The target is a bacterial single-stranded DNA-binding protein: MLNRVVLIGRLTKDPELRYTQSGVAISQFTLAVDRGFKNAQGNRETDFIPIKAFKGLAENCGNYLTKGKLAAVDGRIQVNSWTDQQGQKRWSTEVVAEDVRFLSPKDAGNTGNTGDSQLQPTGTNGFGHEVPFSLDDDIPF

The starting design is a 64-residue minibinder: SSYDEDDEDLGSAYVILQGMSIKEAIKILRRLLEKFRKKARKNPIYNAVVDMLEKIIKRLEAEQ

Co-folded model of the target and the binder:
Amino acid sequence: MLNRVVLIGRLTKDPELRYTQSGVAISQFTLAVDRGFKNAQGNRETDFIPIKAFKGLAENCGNYLTKGKLAAVDGRIQVNSWTDQQGQKRWSTEVVAEDVRFLSPKDAGNTGNTGDSQLQPTGTNGFGHEVPFSLDDDIPF
Amino acid sequence: SSYDEDDEDLGSAYVILQGMSIKEAIKILRRLLEKFRKKARKNPIYNAVVDMLEKIIKRLEAEQ
Repeated sequence: MLNRVVLIGRLTKDPELRYTQSGVAISQFTLAVDRGFKNAQGNRETDFIPIKAFKGLAENCGNYLTKGKLAAVDGRIQVNSWTDQQGQKRWSTEVVAEDVRFLSPKDAGNTGNTGDSQLQPTGTNGFGHEVPFSLDDDIPF
Repeated sequence: SSYDEDDEDLGSAYVILQGMSIKEAIKILRRLLEKFRKKARKNPIYNAVVDMLEKIIKRLEAEQ
């Protein structure tokens, strides 16, 4: 059964990054995704989509994404349901990311005041073409 | 003709492919791929999106 979601949007705040007892990284963040059309008042409505990532992808998201960064997410919808402590059925919907592409060109602002050695590759953090760059030189076809 | 930039379409990448056939999903993804190929001609950052979409389509075609 097919379950695939493709999103492009901006982070509403810095990602959370945490680890399970067994050491599996989990990152969570929310993308603000504008709709492709305007509402009756002439404004684009924004959907706030919770994203969850695991393992190496989670670490990359936690290390390279910050509030306001543009990202593309390829993942799947997961609907979690449970019975809470009061016996009520609860549901939450999230996108579990399989791939995340970092589309923002800038990463120098949030850690540069104490040096650039916070162990993040400032020009190689998985940005698409963060450097000022043309696509034609990267793909030969 | 299909070359137009669509600067109001940032939210149009909001695609949910659930409960449909793989053939239908590939059709939708190919339309989205073409849209981002046009965007990438004017802003190369969108080549990351094009690459992502091509990989999804290739995987789905292999599952068909």

The binder's second strand pairs with a target strand, hydrogen bonding to the backbone of target Arg4 and Val6. Its second helix lies across the target's sheet, where nonpolar Ile8, Ala72 and Leu103 meet charged Asp74 and Arg101.

All structures and binding outcomes here are computed, not measured. Each variant is built on the reference, the best design so far, and compared with it. Residues are the binder's unless assigned to the target.

## Lys55Tyr

Problem: Lys55, on the second helix, sits near another positive charge, target Arg101. Is Lys55Tyr a good idea for binding?

Solution: A bad idea; predicted binding drops, and no reliable pose emerges. Lysine may contribute more than the apparent repulsion suggests.

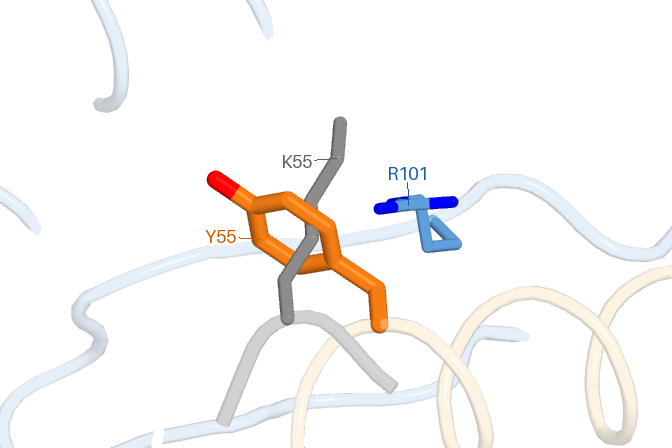
Lys55Tyr with target Arg101, showing the old side chain in gray, the new in orange and the target in blue. Dashes in these pictures mark polar contacts in a single prediction; the text counts only contacts that most of the models share.

## Ala25Leu

Problem: Ala25, on the first helix, grazes target Leu2. What happens to binding with Ala25Leu?

Solution: It is predicted to get far weaker, with no settled placement. Perhaps only a small side chain fits here.

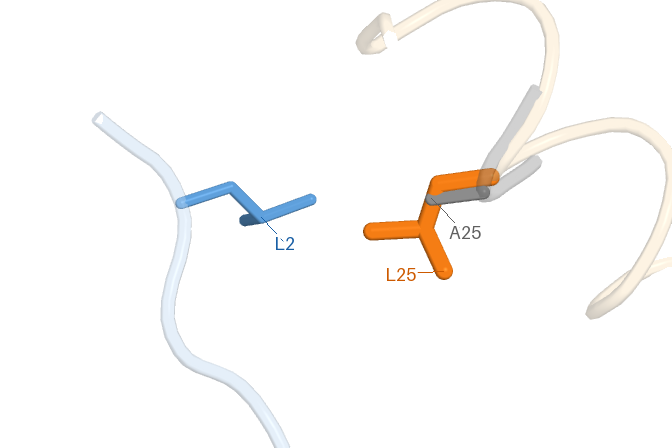
Ala25Leu with target Leu2.

## Met52Trp

Problem: Met52, on the second helix, rests against target Ala72, Val73, Asp74 and Arg101. Any binding penalty from Met52Trp?

Solution: Yes, a predicted penalty, and the pose becomes uncertain. The rigid ring probably cannot follow this surface as flexible methionine does.

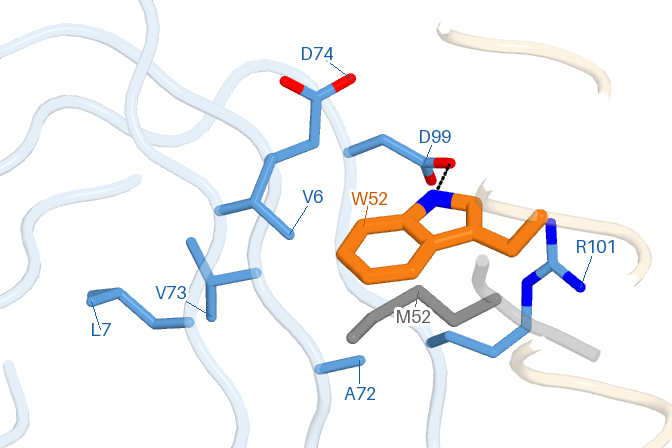
Met52Trp with target Ala72, Val73, Asp74 and Arg101.

## Ala40Gln and Ala48Tyr

Problem: Ala40, on the first helix, has no lasting target contact; Ala48, on the second, touches target Arg101 and makes a backbone hydrogen bond to it. Where does Ala40Gln with Ala48Tyr stand?

Solution: Behind the reference in predicted binding. There is no dependable pose, and either enlargement could be responsible.

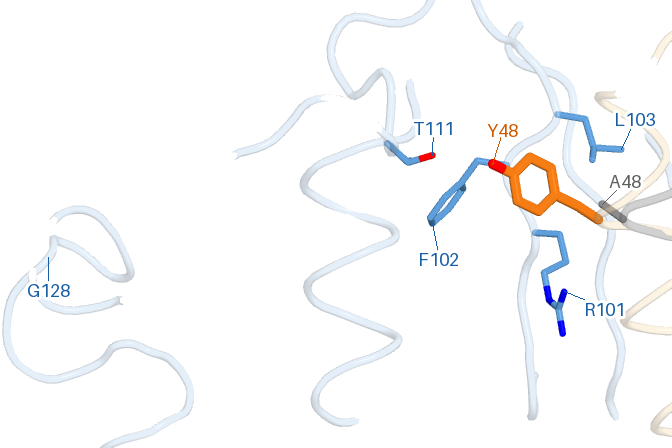
Ala48Tyr with target Arg101, Phe102 and Leu103.

## Ala48Met and Ile56Tyr

Problem: Along the second helix, Ala48 meets target Arg101 and Ile56 meets target Asp74. Ala48Met with Ile56Tyr: good idea or bad?

Solution: Bad; computed binding drops and the placement is unclear. Added bulk at either position may lift the helix off the sheet.

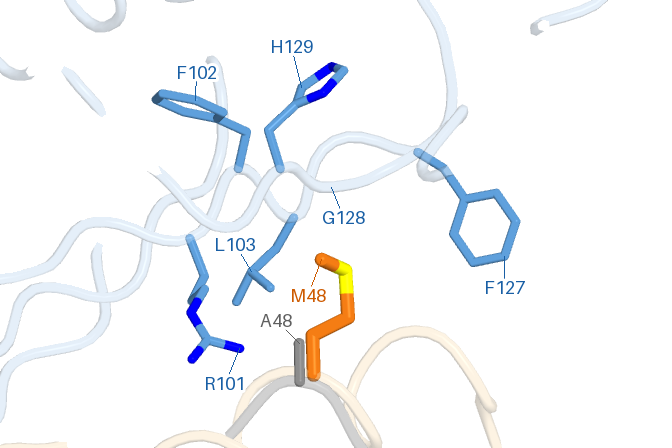
Ala48Met with target Arg101, Phe102 and Leu103.

## Met52Glu

Problem: Met52 covers target Ala72, Val73, Asp74 and Arg101. What happens if we go with Met52Glu?

Solution: Predicted binding gets far weaker, with no trustworthy pose. Burying a negative charge beside target Asp74 is probably costly.

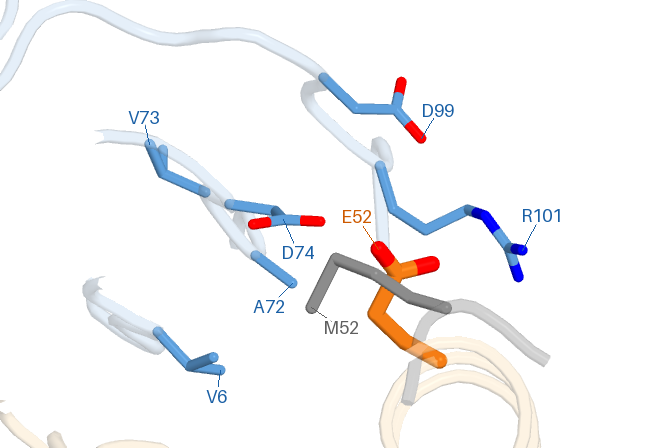
Met52Glu with target Ala72, Asp74, Asp99 and Arg101.

## Gly19Val

Problem: Gly19, in a loop, brushes target Met1 and Leu2. Any penalty from Gly19Val?

Solution: Yes, modelled binding suffers and the pose is unresolved. The loop may need a backbone shape that glycine adopts more easily.

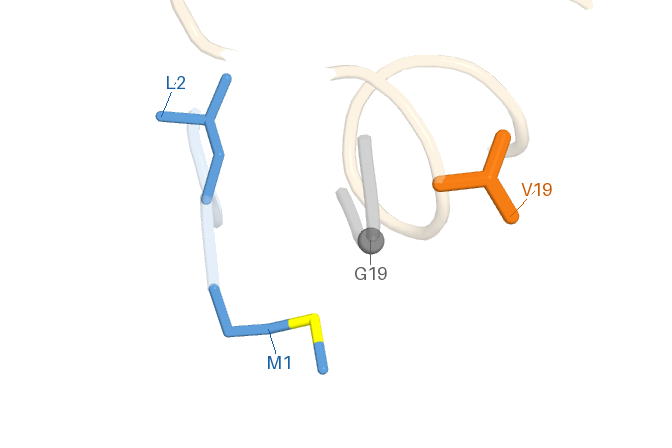
Gly19Val with target Met1 and Leu2.

## Arg59Glu

Problem: Arg59, on the second helix, has no consistent target partner. Where does the Arg59Glu variant stand?

Solution: Ahead in predicted binding, so it becomes the reference. Glu59 forms a salt bridge with target Arg4, which likely outweighs repulsion from target Glu98. The pose shifts: Lys55 pairs with target Asp99, and Ala48 loses its hydrogen bond.

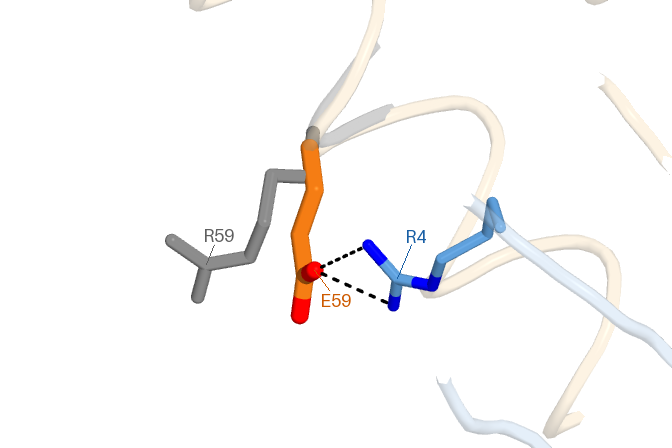
Arg59Glu with target Arg4, the old binder overlaid on the new pose.

## Leu32Met and Met52Ile

Problem: Leu32, on the first helix, makes no regular target contact; Met52 still covers the patch around target Ala72. Is Leu32Met with Met52Ile a good idea?

Solution: No; predicted binding drops sharply, leaving no reliable pose. Branched isoleucine may fit the patch poorly, though Leu32Met could also matter.

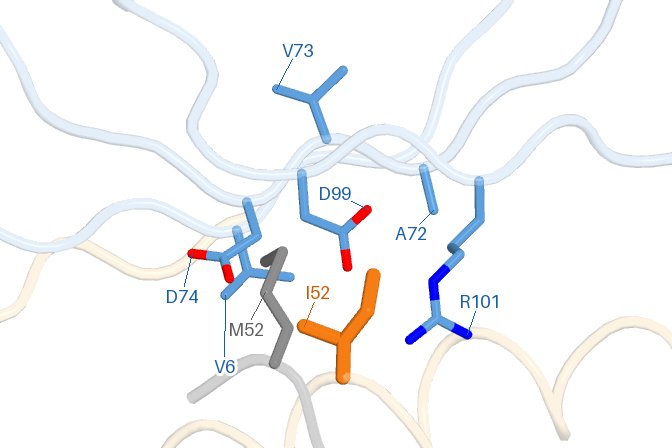
Met52Ile with target Ala72, Val73, Asp74 and Arg101.

## Glu5Ser and Tyr14Arg

Problem: Glu5, on the first strand, lacks a stable target contact; Tyr14, on the second, lies against target Leu7, Val33 and Ile49. What happens with Glu5Ser and Tyr14Arg?

Solution: Predicted binding improves, and both changes carry forward. Ser5 finds no partner, while Arg14 still touches target Leu7 and forms a salt bridge with target Asp47, despite nearby target Arg35. As the pose shifts, Ala48 regains its hydrogen bond, Lys55 loses its bridge and Ile16 leaves target Ile77. The new charge pair plausibly helps, but so might removing Glu5.

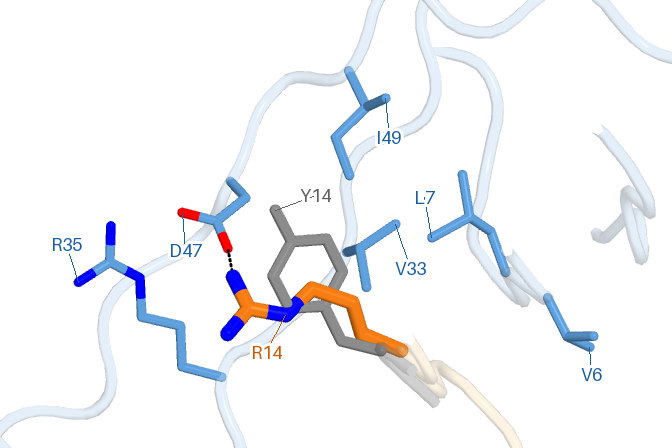
Tyr14Arg with target Leu7, Arg35 and Asp47.

## Arg14Ile and Ala48Tyr

Problem: Arg14 pairs with target Asp47, and Ala48 bonds to target Arg101. Any penalty from Arg14Ile with Ala48Tyr?

Solution: Yes, a computed penalty. In a shifted pose, Tyr48 keeps the hydrogen bond and reaches target Leu103, while Ile14 touches target Leu7, Val33 and Asp47. Losing the salt bridge may hurt, although every variant enlarging Ala48 has also fallen behind.

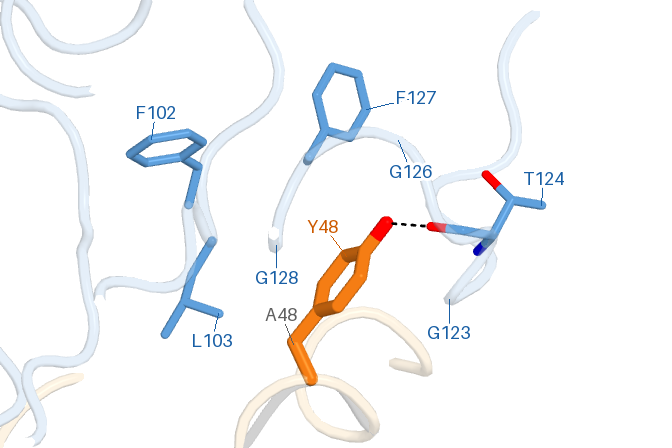
Ala48Tyr with target Phe102 and Leu103, the old binder overlaid on the new pose.

## Asp6Tyr and Ser12Thr

Problem: Asp6, on the first strand, has no persistent target contact; Ser12, on the second, touches target Asp34. Where does Asp6Tyr with Ser12Thr stand?

Solution: Ahead in modelled binding, making it the reference. The pose moves and Thr12 meets target Ile8, while Tyr6 gains no lasting contact. Threonine's extra methyl may suit that nonpolar neighbor, but neither change is tested alone.

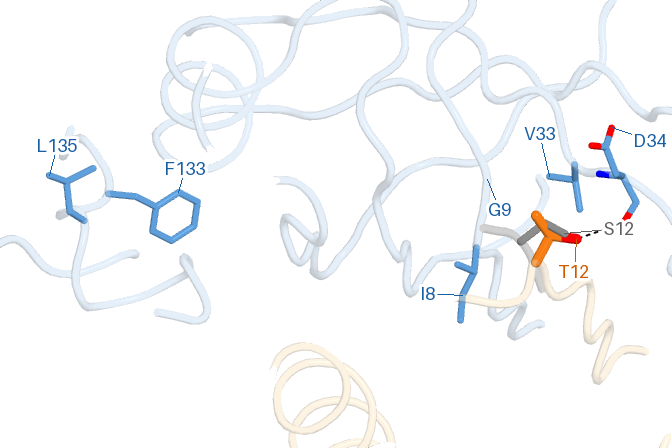
Ser12Thr with target Ile8 and Asp34.

## Ser5Tyr and Asp7Asn

Problem: On the first strand, Ser5 has no firm target partner, and Asp7 forms a salt bridge with target Arg10. Ser5Tyr with Asp7Asn: good idea or bad?

Solution: Good; predicted affinity rises, and both are kept. Tyr5 lies along target Val33, Asp34 and Arg35, hydrogen bonding to target Asp47 and the backbone of target Val33. Asn7 trades the bridge for a hydrogen bond to the backbone of target Arg35 and also touches target Gly36. Together they probably anchor the first strand.

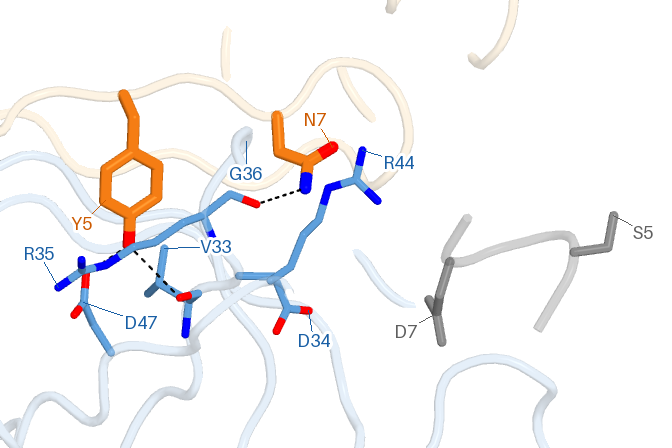
Ser5Tyr and Asp7Asn with target Val33 through Gly36 and Asp47, the old binder overlaid on the new pose.

## Ala13Gly and Glu59Arg

Problem: Ala13, on the second strand, pairs backbones with target Ile8; Glu59 bridges to target Arg4. What happens with Ala13Gly and Glu59Arg?

Solution: Computed binding gets far weaker. Gly13 keeps the pairing, and Arg59 bridges to target Glu98 but faces positive target Arg4. The pose shifts, taking Tyr5 off target Val33 and Asp34. Undoing Arg59Glu probably hurts, and glycine may also loosen the strand.

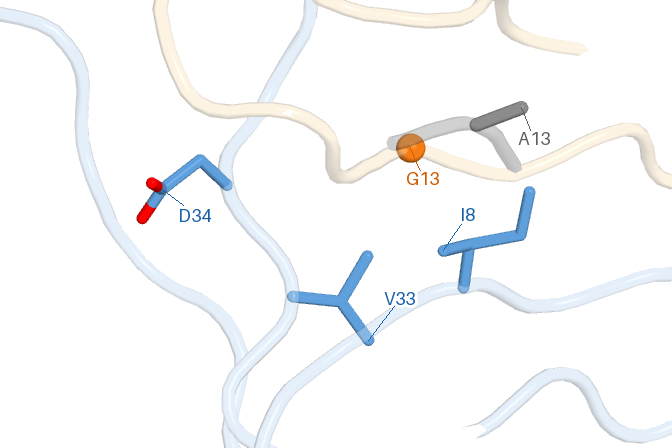
Ala13Gly with target Ile8, Val33 and Asp34, the old binder overlaid on the new pose.

## Tyr5Glu

Problem: Tyr5 contacts target Val33, Asp34, Arg35 and Asp47. Any penalty from Tyr5Glu?

Solution: Yes, a large predicted one. Glu5 touches only target Phe37, and Tyr46 leaves target Leu70. Glutamate lacks the ring's packing surface and is likely repelled by the target's aspartates.

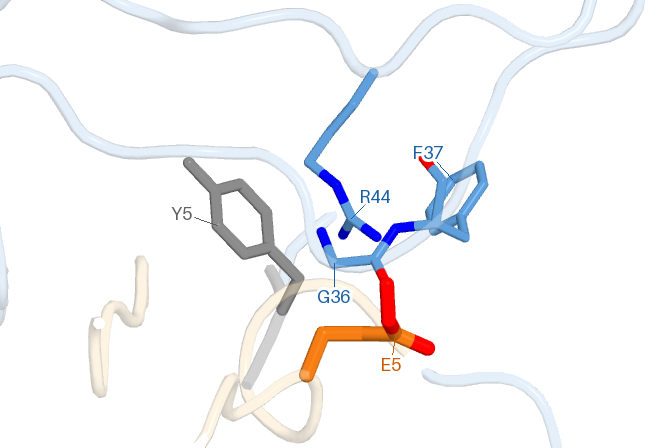
Tyr5Glu with target Gly36, Phe37 and Arg44, the old binder overlaid on the new pose.

## Ile16Val and Leu32Ala

Problem: Ile16, on the second strand, rests on target Val5; Leu32 just reaches target Val6. Where does Ile16Val with Leu32Ala stand?

Solution: Behind the reference in expected binding. Val16 keeps its contact, Ala32 does not, and Tyr5 loses its hydrogen bonds. Trimming these side chains may loosen the packing that positions the strands.

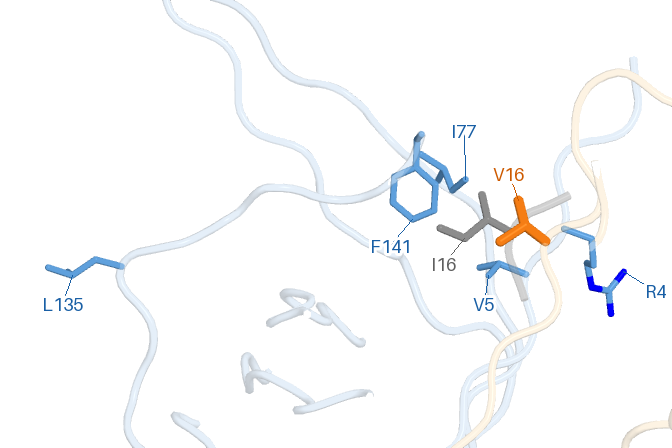
Ile16Val with target Arg4, Val5 and Ile77.

## Ala25Glu

Problem: Ala25 still only skims target Leu2. Is Ala25Glu a good idea?

Solution: A bad one; predicted binding falls steeply, with no clear pose. Since leucine also fares badly, size seems the likelier obstacle than charge.

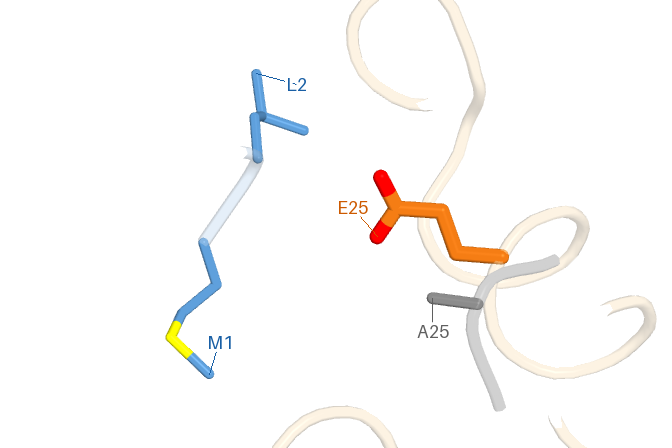
Ala25Glu with target Met1 and Leu2.

## Val15Met and Val49Ile

Problem: Val15, on the second strand, pairs backbones with target Val6; Val49, on the second helix, sits against target Ile8 and Leu103. What happens with Val15Met and Val49Ile?

Solution: Modelled binding gets far weaker. Both positions keep their contacts, so these do not explain it. Tyr5 loses its hydrogen bonds, perhaps because extra bulk disturbs the fit.

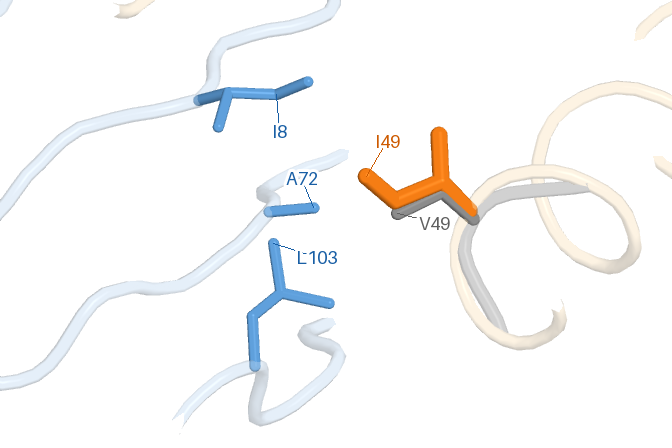
Val49Ile with target Ile8, Ala72 and Leu103, the old binder overlaid on the new pose.

## Ile45Pro and Leu53Phe

Problem: On the second helix, Ile45 touches target Leu103 and Ser104, and Leu53 touches target Val6. Any penalty from Ile45Pro with Leu53Phe?

Solution: Essentially none is predicted, and no bonus either, so the reference stays. Pro45 still meets target Leu103, and Phe53 meets target Val6. Proline is probably tolerated because it sits near the helix's start.

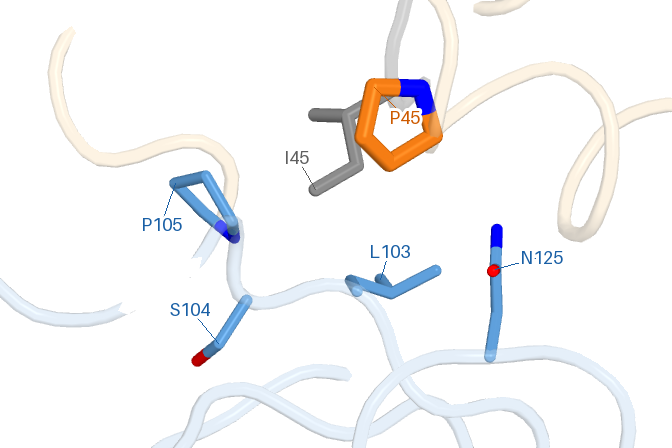
Ile45Pro with target Leu103, Ser104 and Pro105.

## What the predictions favor

The best design carries Glu5Tyr (by way of serine), Asp6Tyr, Asp7Asn, Ser12Thr, Tyr14Arg and Arg59Glu. It is predicted to bind far better than the start, with a confidently modelled interface.

Its sequence is: SSYDYYNEDLGTARVILQGMSIKEAIKILRRLLEKFRKKARKNPIYNAVVDMLEKIIKELEAEQ

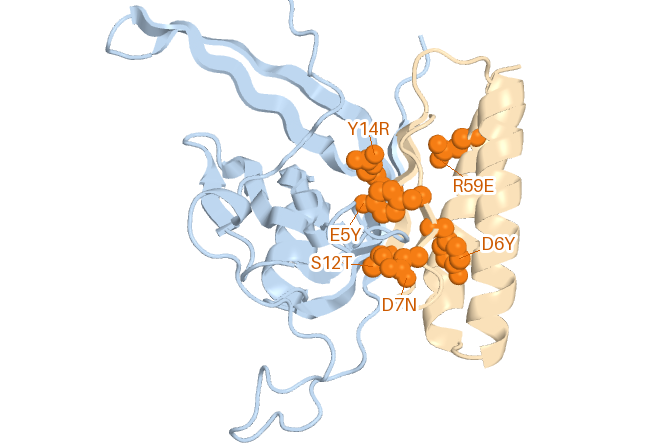
The final complex, with the target pale blue, the binder pale orange and side chains that differ from the start as orange spheres.

The predictions favor a binder strand that extends the target's sheet, with Ala13, Val15 and Leu17 pairing with target Ile8, Val6 and Arg4. Beside it, they favor compact Val49 against target Ile8 and Leu103, and flexible, uncharged Met52 over target Ala72 through Asp74.

Around that core, they favor matched polar groups. The clearest cases are acidic Glu59 facing target Arg4, and Tyr5, which both packs and hydrogen bonds around target Val33 and Asp47. Arg14 near target Asp47, Asn7 by target Arg35 and Thr12 on target Ile8 are supported only as parts of paired changes.

They disfavor acids at positions 5 and 52, tryptophan at 52, tyrosine at 55, and larger residues replacing Gly19 or Ala25. Paired changes also caution against enlarging Val15, Ala48, Val49 or Ile56 and trimming Ala13, Ile16 or Leu32, even where local contacts survive.